Researcher: The target is a DUF4440 domain-containing protein from an unclassified Methanosphaera, possibly just one domain of it. The site consists mostly of strands and neighbouring loops.

Target sequence: MGDTIKLKFDDNFEGEEKEVLNKLICLTRSICKKDIKNMSKLLHHKFILVRGSGRKELKQEFLRDIRKDVLHYVEATIKNPKINVDGDHATIDVKIYIKTRLSGAQVIWDLKSHFILKKKEEEGWLFREWDTT

Starting binder, 92 residues: MSKEFKEFAEKEIEKAKKKYKGNILYLLFGFPPDITAEEIAKKVKKDVLKLIRENPLSEKDIKRYKKFLKDFLEMILYEDPKNGMLIIFPND

Predicted starting complex, target first:
């Protein structure tokens, strides 16, 4: 597998919106590779994941869940991101199709996502929240 | 299930059919927005067992399907898929 990320949208993003999009691509790729160190660099120290049930996971719990996950991530397809940037705050609404393997079978997930990012002066854009409700 | 995901899933099924020379089974699910992991587990268990019952699978393939089901039922308690899911089982 060469590139683990597929983009299915008309990429007309420029400036800060393009930078935010690139961070989403980097995070998604890092999750697929289970690159915990790089994931941690992309996440704000107060990062939370809101599960569809409403349960909230803090940054370290989320990283632990990815590290322990038995799924083998093959590929992710990013669809129709809607990006809004306002100063040091950004949002992304997007659908992600995640292709995985489990016990010899392929499992492909349709995952609706809302992300919140905050820009830090030295670190750039960091993910503050991922809401999958 | 969105029309867009259904179209994507159909293309993935056709790719798998080519790769495995038609030796696949699959399950395609659409989920309501408030479905629980327990409900997903019940749906997947029912349908996997139906595939095993209704198809002439080798003993090796049956073992793989049952292993998948065991692992899926344990895993799904920690996952939260909301919109849809496609499972493709390549057969021997």
């Amino acid at each position: 597998m060469g590139d683990t990320i597929k983009l299915k949208f008309d990429d007309n993003f420029e400036g800060e919106e393009k930078e935010v999009l690139n961070k989403l691509i980097c995070l998604t790729r890092s999750i697929c590779k289970k690159d915990i160190k790089n994931m941690s660099k992309l996440l704000h120290h107060k990062f939370i994941l809101v599960r569809g049930s409403g349960r909230k996971e803090l940054k370290q719990e989320f990283l632990r869940d990815i590290r322990k996950d038995v799924l083998h991530y093959v590929e992710a397809t990013i669809k129709n991101p809607k990006i809004n940037v306002d100063g040091d705050h950004a949002t992304i609404d997007v659908k992600i199709y995640i292709k995985t393997r489990l016990s010899g079978a392929q499992v492909i997930w349709d995952l609706k996502s809302h992300f919140i990012l905050k820009k830090k002066e030295e670190e750039g854009w960091l993910f503050r929240e991922w809401d999958t409700t | 299930m969105s029309k867009e995901f259904k179209e994507f899933a159909e293309k993935e099924i056709e790719k798998a059919k080519k790769k495995y020379k038609g030796n696949i089974l699959y399950l395609l699910f659409g989920f309501p927005p408030d479905i629980t992991a327990e409900e997903i587990a019940k749906k997947v268990k029912k349908d996997v067992l139906k595939l095993i019952r209704e198809n002439p699978l080798s003993e090796k393939d049956i073992k793989r399907y049952k292993k998948f089901l065991k692992d899926f039922l344990e895993m799904i308690l920690y996952e939260d898929p909301k919109n849809g899911m496609l499972i493709i089982f390549p057969n021997d």

Modeller: All structures here, and all verdicts on whether binding rises, falls or holds, are computed rather than measured.

Researcher: The opening round is L86->K, in the binder's second strand. The leucine rests against target I108, and their backbones hydrogen-bond. Is the variant a poorer binder than the start?

Modeller: Yes, it is predicted to be far poorer, so the start stays. Lysine keeps both contacts, which suggests the cost lies in putting a charge beside hydrophobic I108.

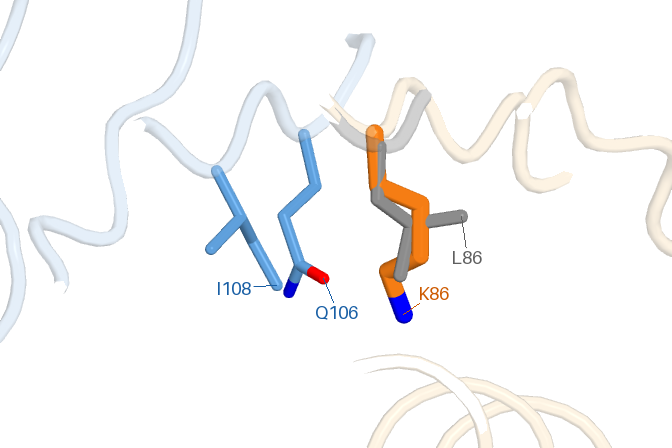
L86->K near target Q106 and I108, with the old side chain gray, the new one orange and target residues blue. Dashes in these pictures mark polar contacts in a single prediction; only those that persist from model to model count as bonds in the text.

Researcher: Binder P81, in helix 4, has no consistent target contact. My colleague thinks P81->A weakens binding. Is that true?

Modeller: No, predicted binding is stronger, and this becomes the best design so far. Alanine only grazes target W109, but binder F5 gains contact with W109 and I108, and F8 with I108, while M75 and I76 leave W109. Removing proline may let the helix and its neighbours settle differently.

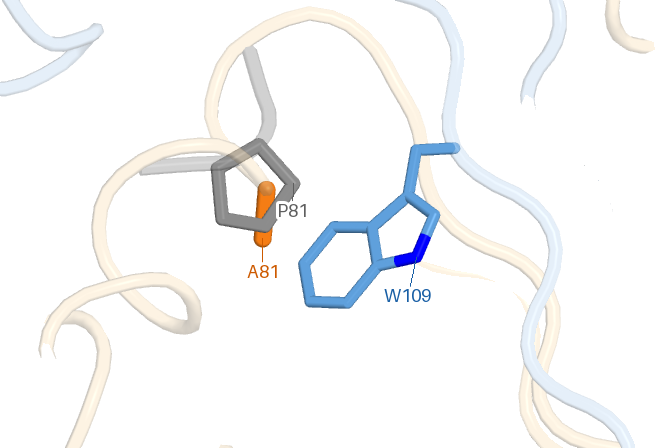
P81->A beside target W109.

Researcher: With A81 in place, binder E79 hydrogen-bonds to target S53 and forms a salt bridge with R55. Any benefit from E79->S?

Modeller: None, it's a predicted liability and is dropped. Serine loses both interactions and merely brushes target W109. It is probably too short, and lacks the charge that suits this arginine-bearing patch.

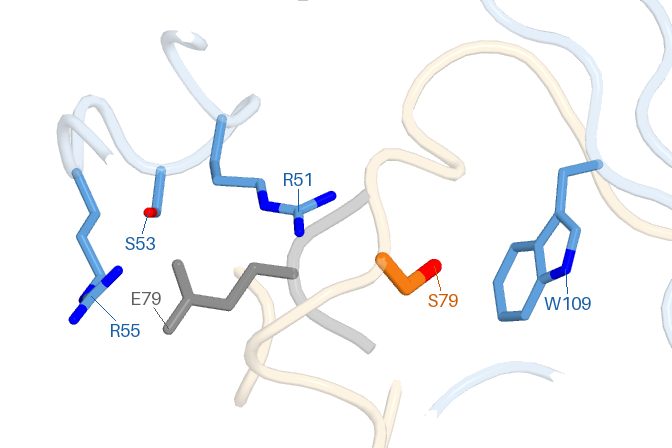
E79->S with target R51, S53, R55 and W109.

Researcher: Binder K42, in helix 2, makes no steady target contact. Does K42->E give a poorer binder than the best design so far?

Modeller: No, an equivalent one in the predictions, so K42 stays. Glutamate doesn't engage the target either, likely explaining why reversing the charge matters little.

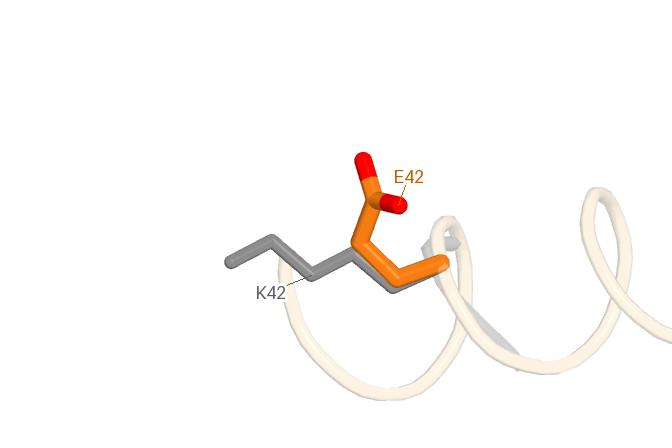
K42->E, with no target residue close enough to draw.

Researcher: Take L86->I with P90->A. Binder L86 lies against target I108, and P90 skims G104 and A105. Is my colleague right to expect weaker binding?

Modeller: No, computed binding is comparable, and neither is kept. Alanine grazes G104, while isoleucine preserves the backbone bond and I108 contact. Unlike lysine, it is hydrophobic, which seems to be what this position needs.

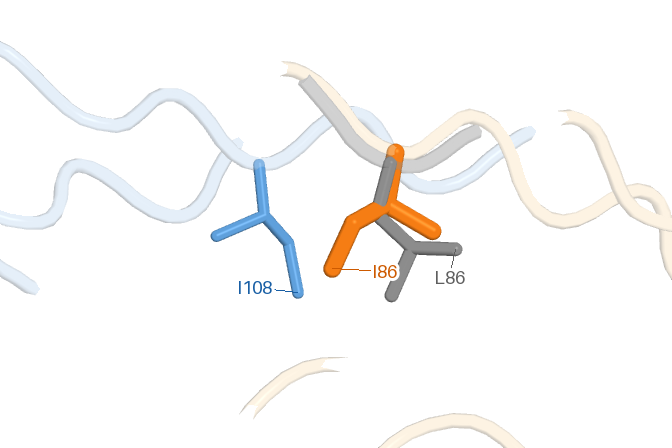
L86->I against target I108.

Researcher: Binder F72, in helix 3, sits against target L102 and W109. Does F72->Y help?

Modeller: No, it's a large predicted liability and is discarded. The complex can't be modelled with confidence, so there are no new contacts to read. The added hydroxyl may be hard to accommodate among these hydrophobic groups.

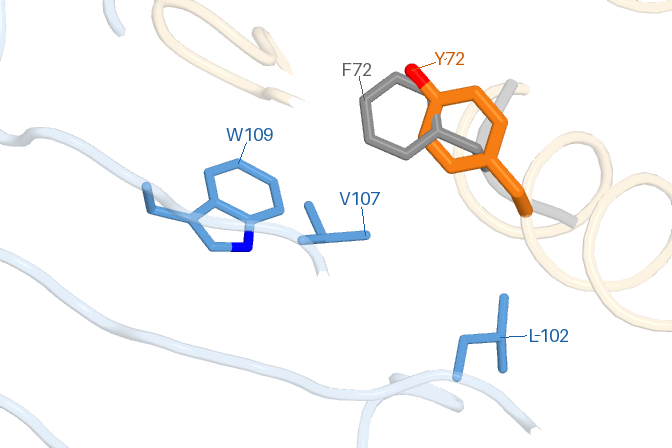
F72->Y with target L102, V107 and W109.

Researcher: Now K19->E with I76->G. Binder K19 is near the like-charged target R101, and loop residue I76 touches target R51, R55 and D65. Is this a poorer binder?

Modeller: No, it is predicted to be better, and both mutations join A81 in the best design so far. E19 brushes target Q106, and G76's backbone hydrogen-bonds to R51. Relieved repulsion or a resettled loop could explain the gain, but neither mutation can be credited alone.

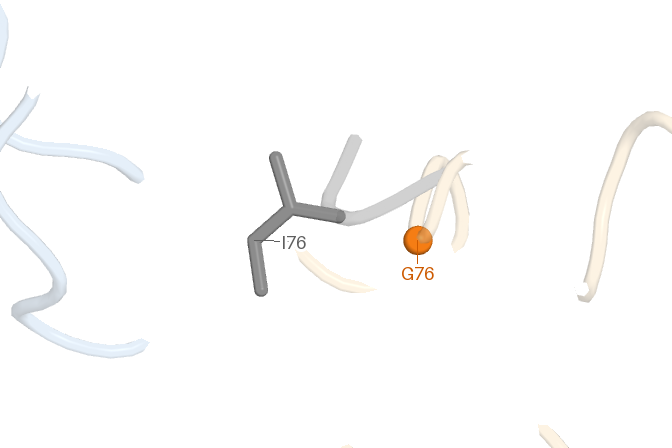
I76->G, with the old binder laid onto the new pose and no target residue close enough to draw.

Researcher: In helix 3, binder D71 touches target L102 and hydrogen-bonds to S103, while M75 touches V70. My colleague expects D71->I with M75->N to bind more poorly. Your opinion?

Modeller: Predicted binding is comparable, and the pair isn't adopted. Isoleucine keeps L102 but loses the hydrogen bond, and asparagine hardly reaches V70. That bond may be dispensable, or hydrophobic contact may offset its loss.

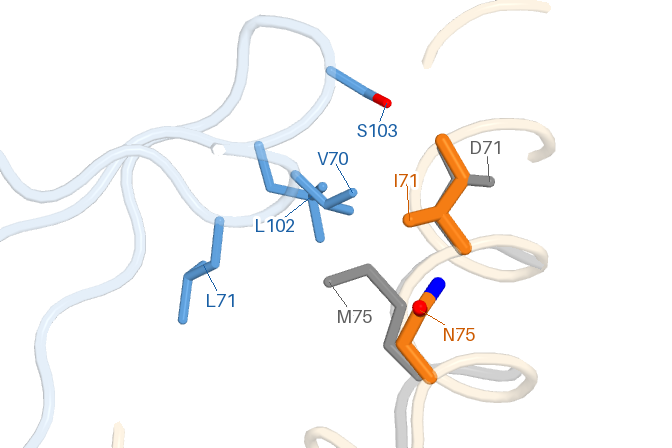
D71->I and M75->N with target V70, L71, L102 and S103.

Researcher: Binder G76 bonds through its backbone to target R51, and I88 to the backbone of Q106. Anything gained from G76->F with I88->V?

Modeller: No predicted benefit or harm, so both are left out. Valine keeps the strand pairing, while phenylalanine finds no steady partner. Binder F72 loses its L102 and W109 contacts, but L77 and E79 gain backbone bonds, perhaps compensating. Glycine seems not to be essential at 76.

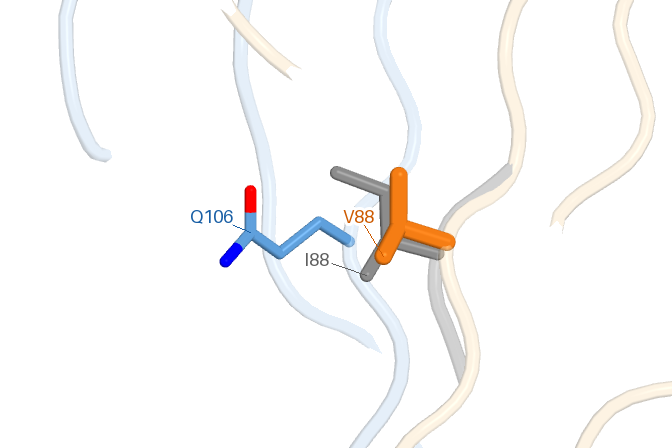
I88->V beside target Q106.

Researcher: Binder E12 forms a salt bridge with target K99 and touches I108, and A81 grazes W109. Does E12->L with A81->I make a poorer binder?

Modeller: Yes, poorer by prediction, so neither goes forward. Leucine retains I108 but loses the salt bridge, and isoleucine rests against W109. The lost charge pair is a plausible cause, though extra bulk at 81 could contribute.

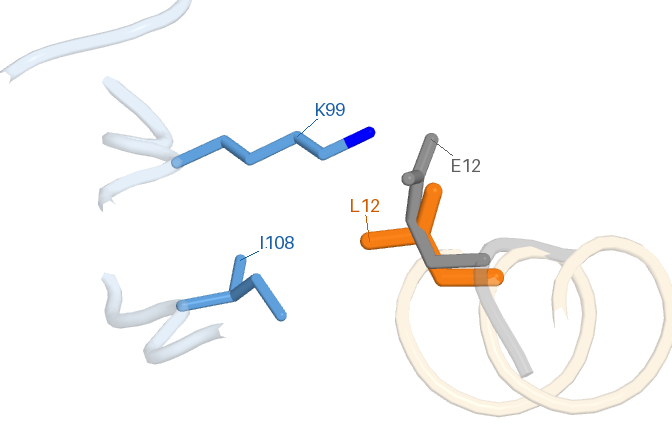
E12->L with target K99 and I108.

Researcher: Binder F8, in helix 1, contacts target Y97 and I108. My colleague suspects F8->L weakens binding. Does it?

Modeller: No, modelled binding is similar, and F8 stays. Leucine holds Y97 but loses I108, and binder F5 loses its backbone bond to Y97. A smaller hydrophobic side chain apparently suffices.

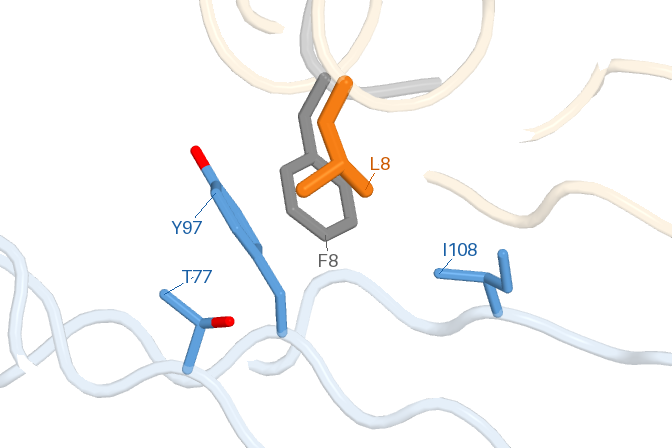
F8->L with target T77, Y97 and I108.

Researcher: Binder K67, in helix 3, just reaches target S103. Any benefit from K67->R?

Modeller: Neither benefit nor harm is predicted, so lysine remains. Arginine has the same charge and the same glancing contact, presumably changing little.

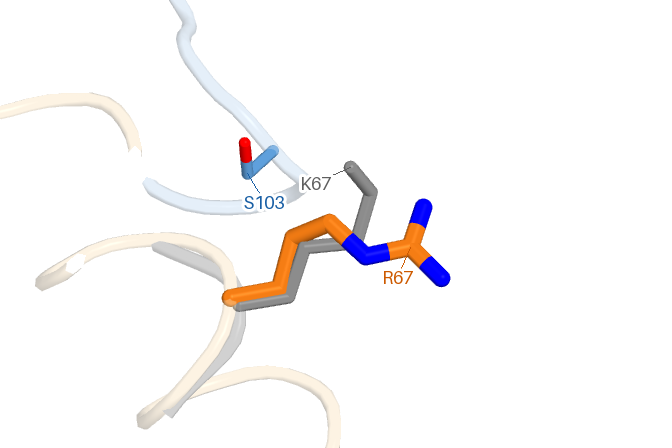
K67->R near target S103.

Researcher: Binder M75 touches target V70, and loop residue N83 touches D110. Is the variant with M75->N and N83->G a poorer binder?

Modeller: No, it computes as equivalent and is set aside. N75 still meets V70, glycine only skims D110, and binder F72 loses L102. Neither original side chain appears critical.

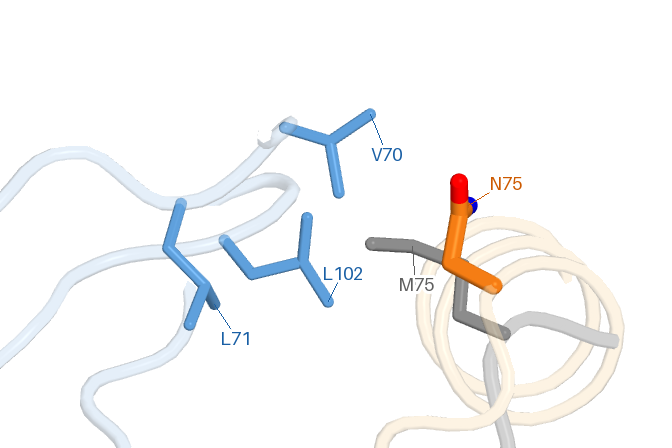
M75->N with target V70, L71 and L102.

Researcher: Binder E4 lightly touches target K79, N80 and Y97, while K45 has no steady contact. Is my colleague right that E4->D with K45->E binds less well?

Modeller: No, predicted binding is comparable, and neither is retained. D4 grazes K79 and Y97, and E45 has no steady partner. Both are probably too peripheral to matter much.

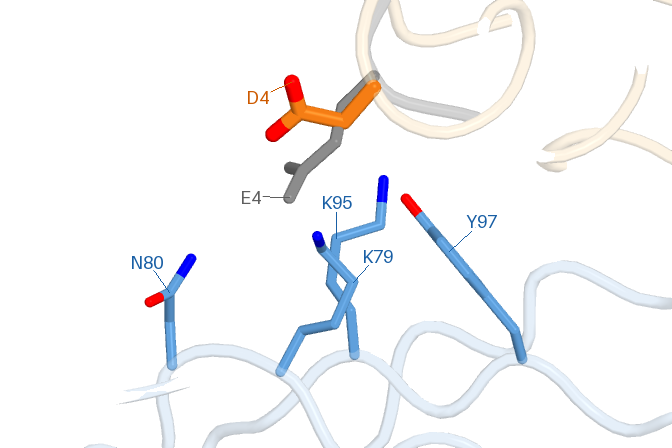
E4->D with target K79, N80, K95 and Y97.

Researcher: What about E4->D with P90->W? Binder E4 has those same light contacts, and P90 now rests on target G104. Any benefit?

Modeller: No predicted gain or loss, so they aren't carried forward. D4 behaves as before, tryptophan covers target G104 and A105, and binder R64 bonds to G104's backbone. The contacts don't explain why this brings no improvement.

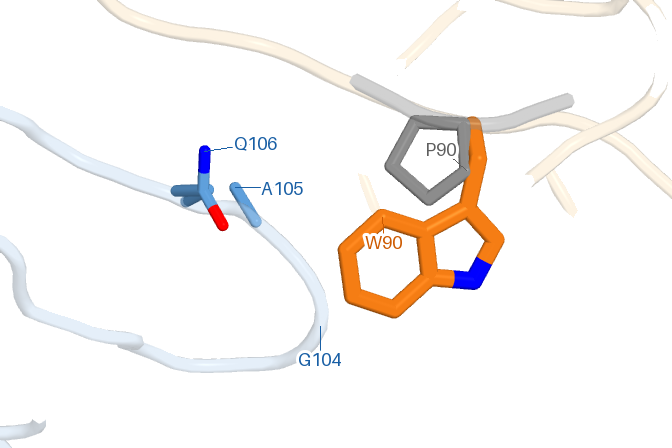
P90->W with target G104, A105 and Q106.

Researcher: Binder K82, in a loop, has no lasting target contact. Does K82->R give a poorer binder?

Modeller: No, a predicted equivalent, and K82 stays. Arginine brushes target G52 and T133, probably too lightly to count.

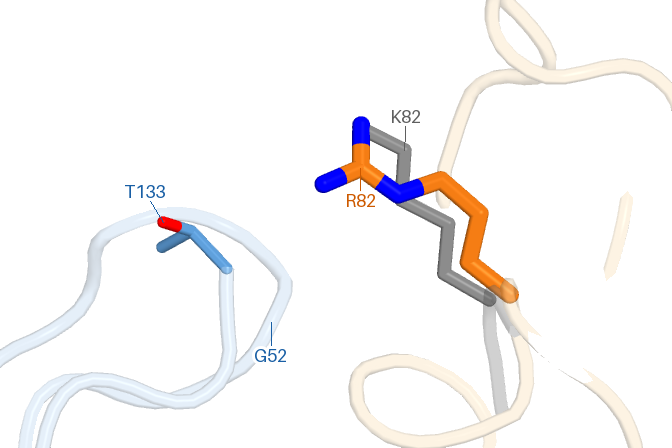
K82->R near target G52 and T133.

Researcher: Which design is best overall?

Modeller: The one carrying K19->E, I76->G and P81->A. It is predicted to bind far better than the start, with a confidently modelled interface.

Final sequence: MSKEFKEFAEKEIEKAKKEYKGNILYLLFGFPPDITAEEIAKKVKKDVLKLIRENPLSEKDIKRYKKFLKDFLEMGLYEDAKNGMLIIFPND

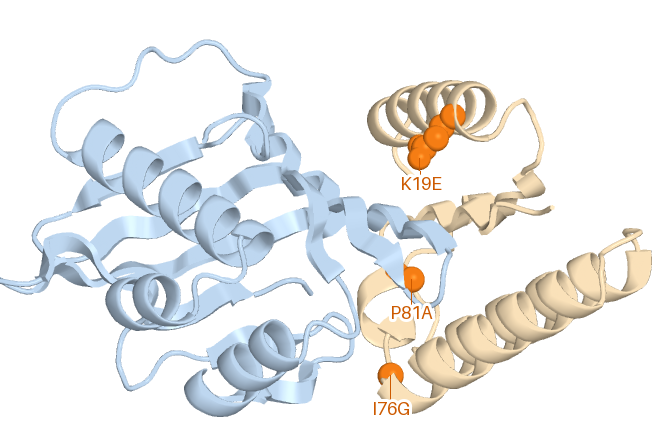
The final complex, with the target pale blue, the binder pale orange and side chains that differ from the start as orange spheres.

Researcher: So what does this target want from a binder?

Modeller: The predictions favor backbone pairing of binder G84, L86 and I88 with target D110, I108 and Q106, flanked by hydrophobic side chains. Binder F5 and F8 cover target Y97 and I108, while F68, F72, L77 and M85 share the surface formed by L102, V107 and W109. Binder position 86 suits leucine or isoleucine, and 72 suits phenylalanine.

They also favor acids facing the target's basic residues: binder E79 with R51 and R55, D80 with R51, and probably E12 with K99. Alanine is preferred to proline at 81, and E19 with G76 is favored as a pair. Avoid lysine at 86, tyrosine at 72, serine at 79, and L12 combined with I81.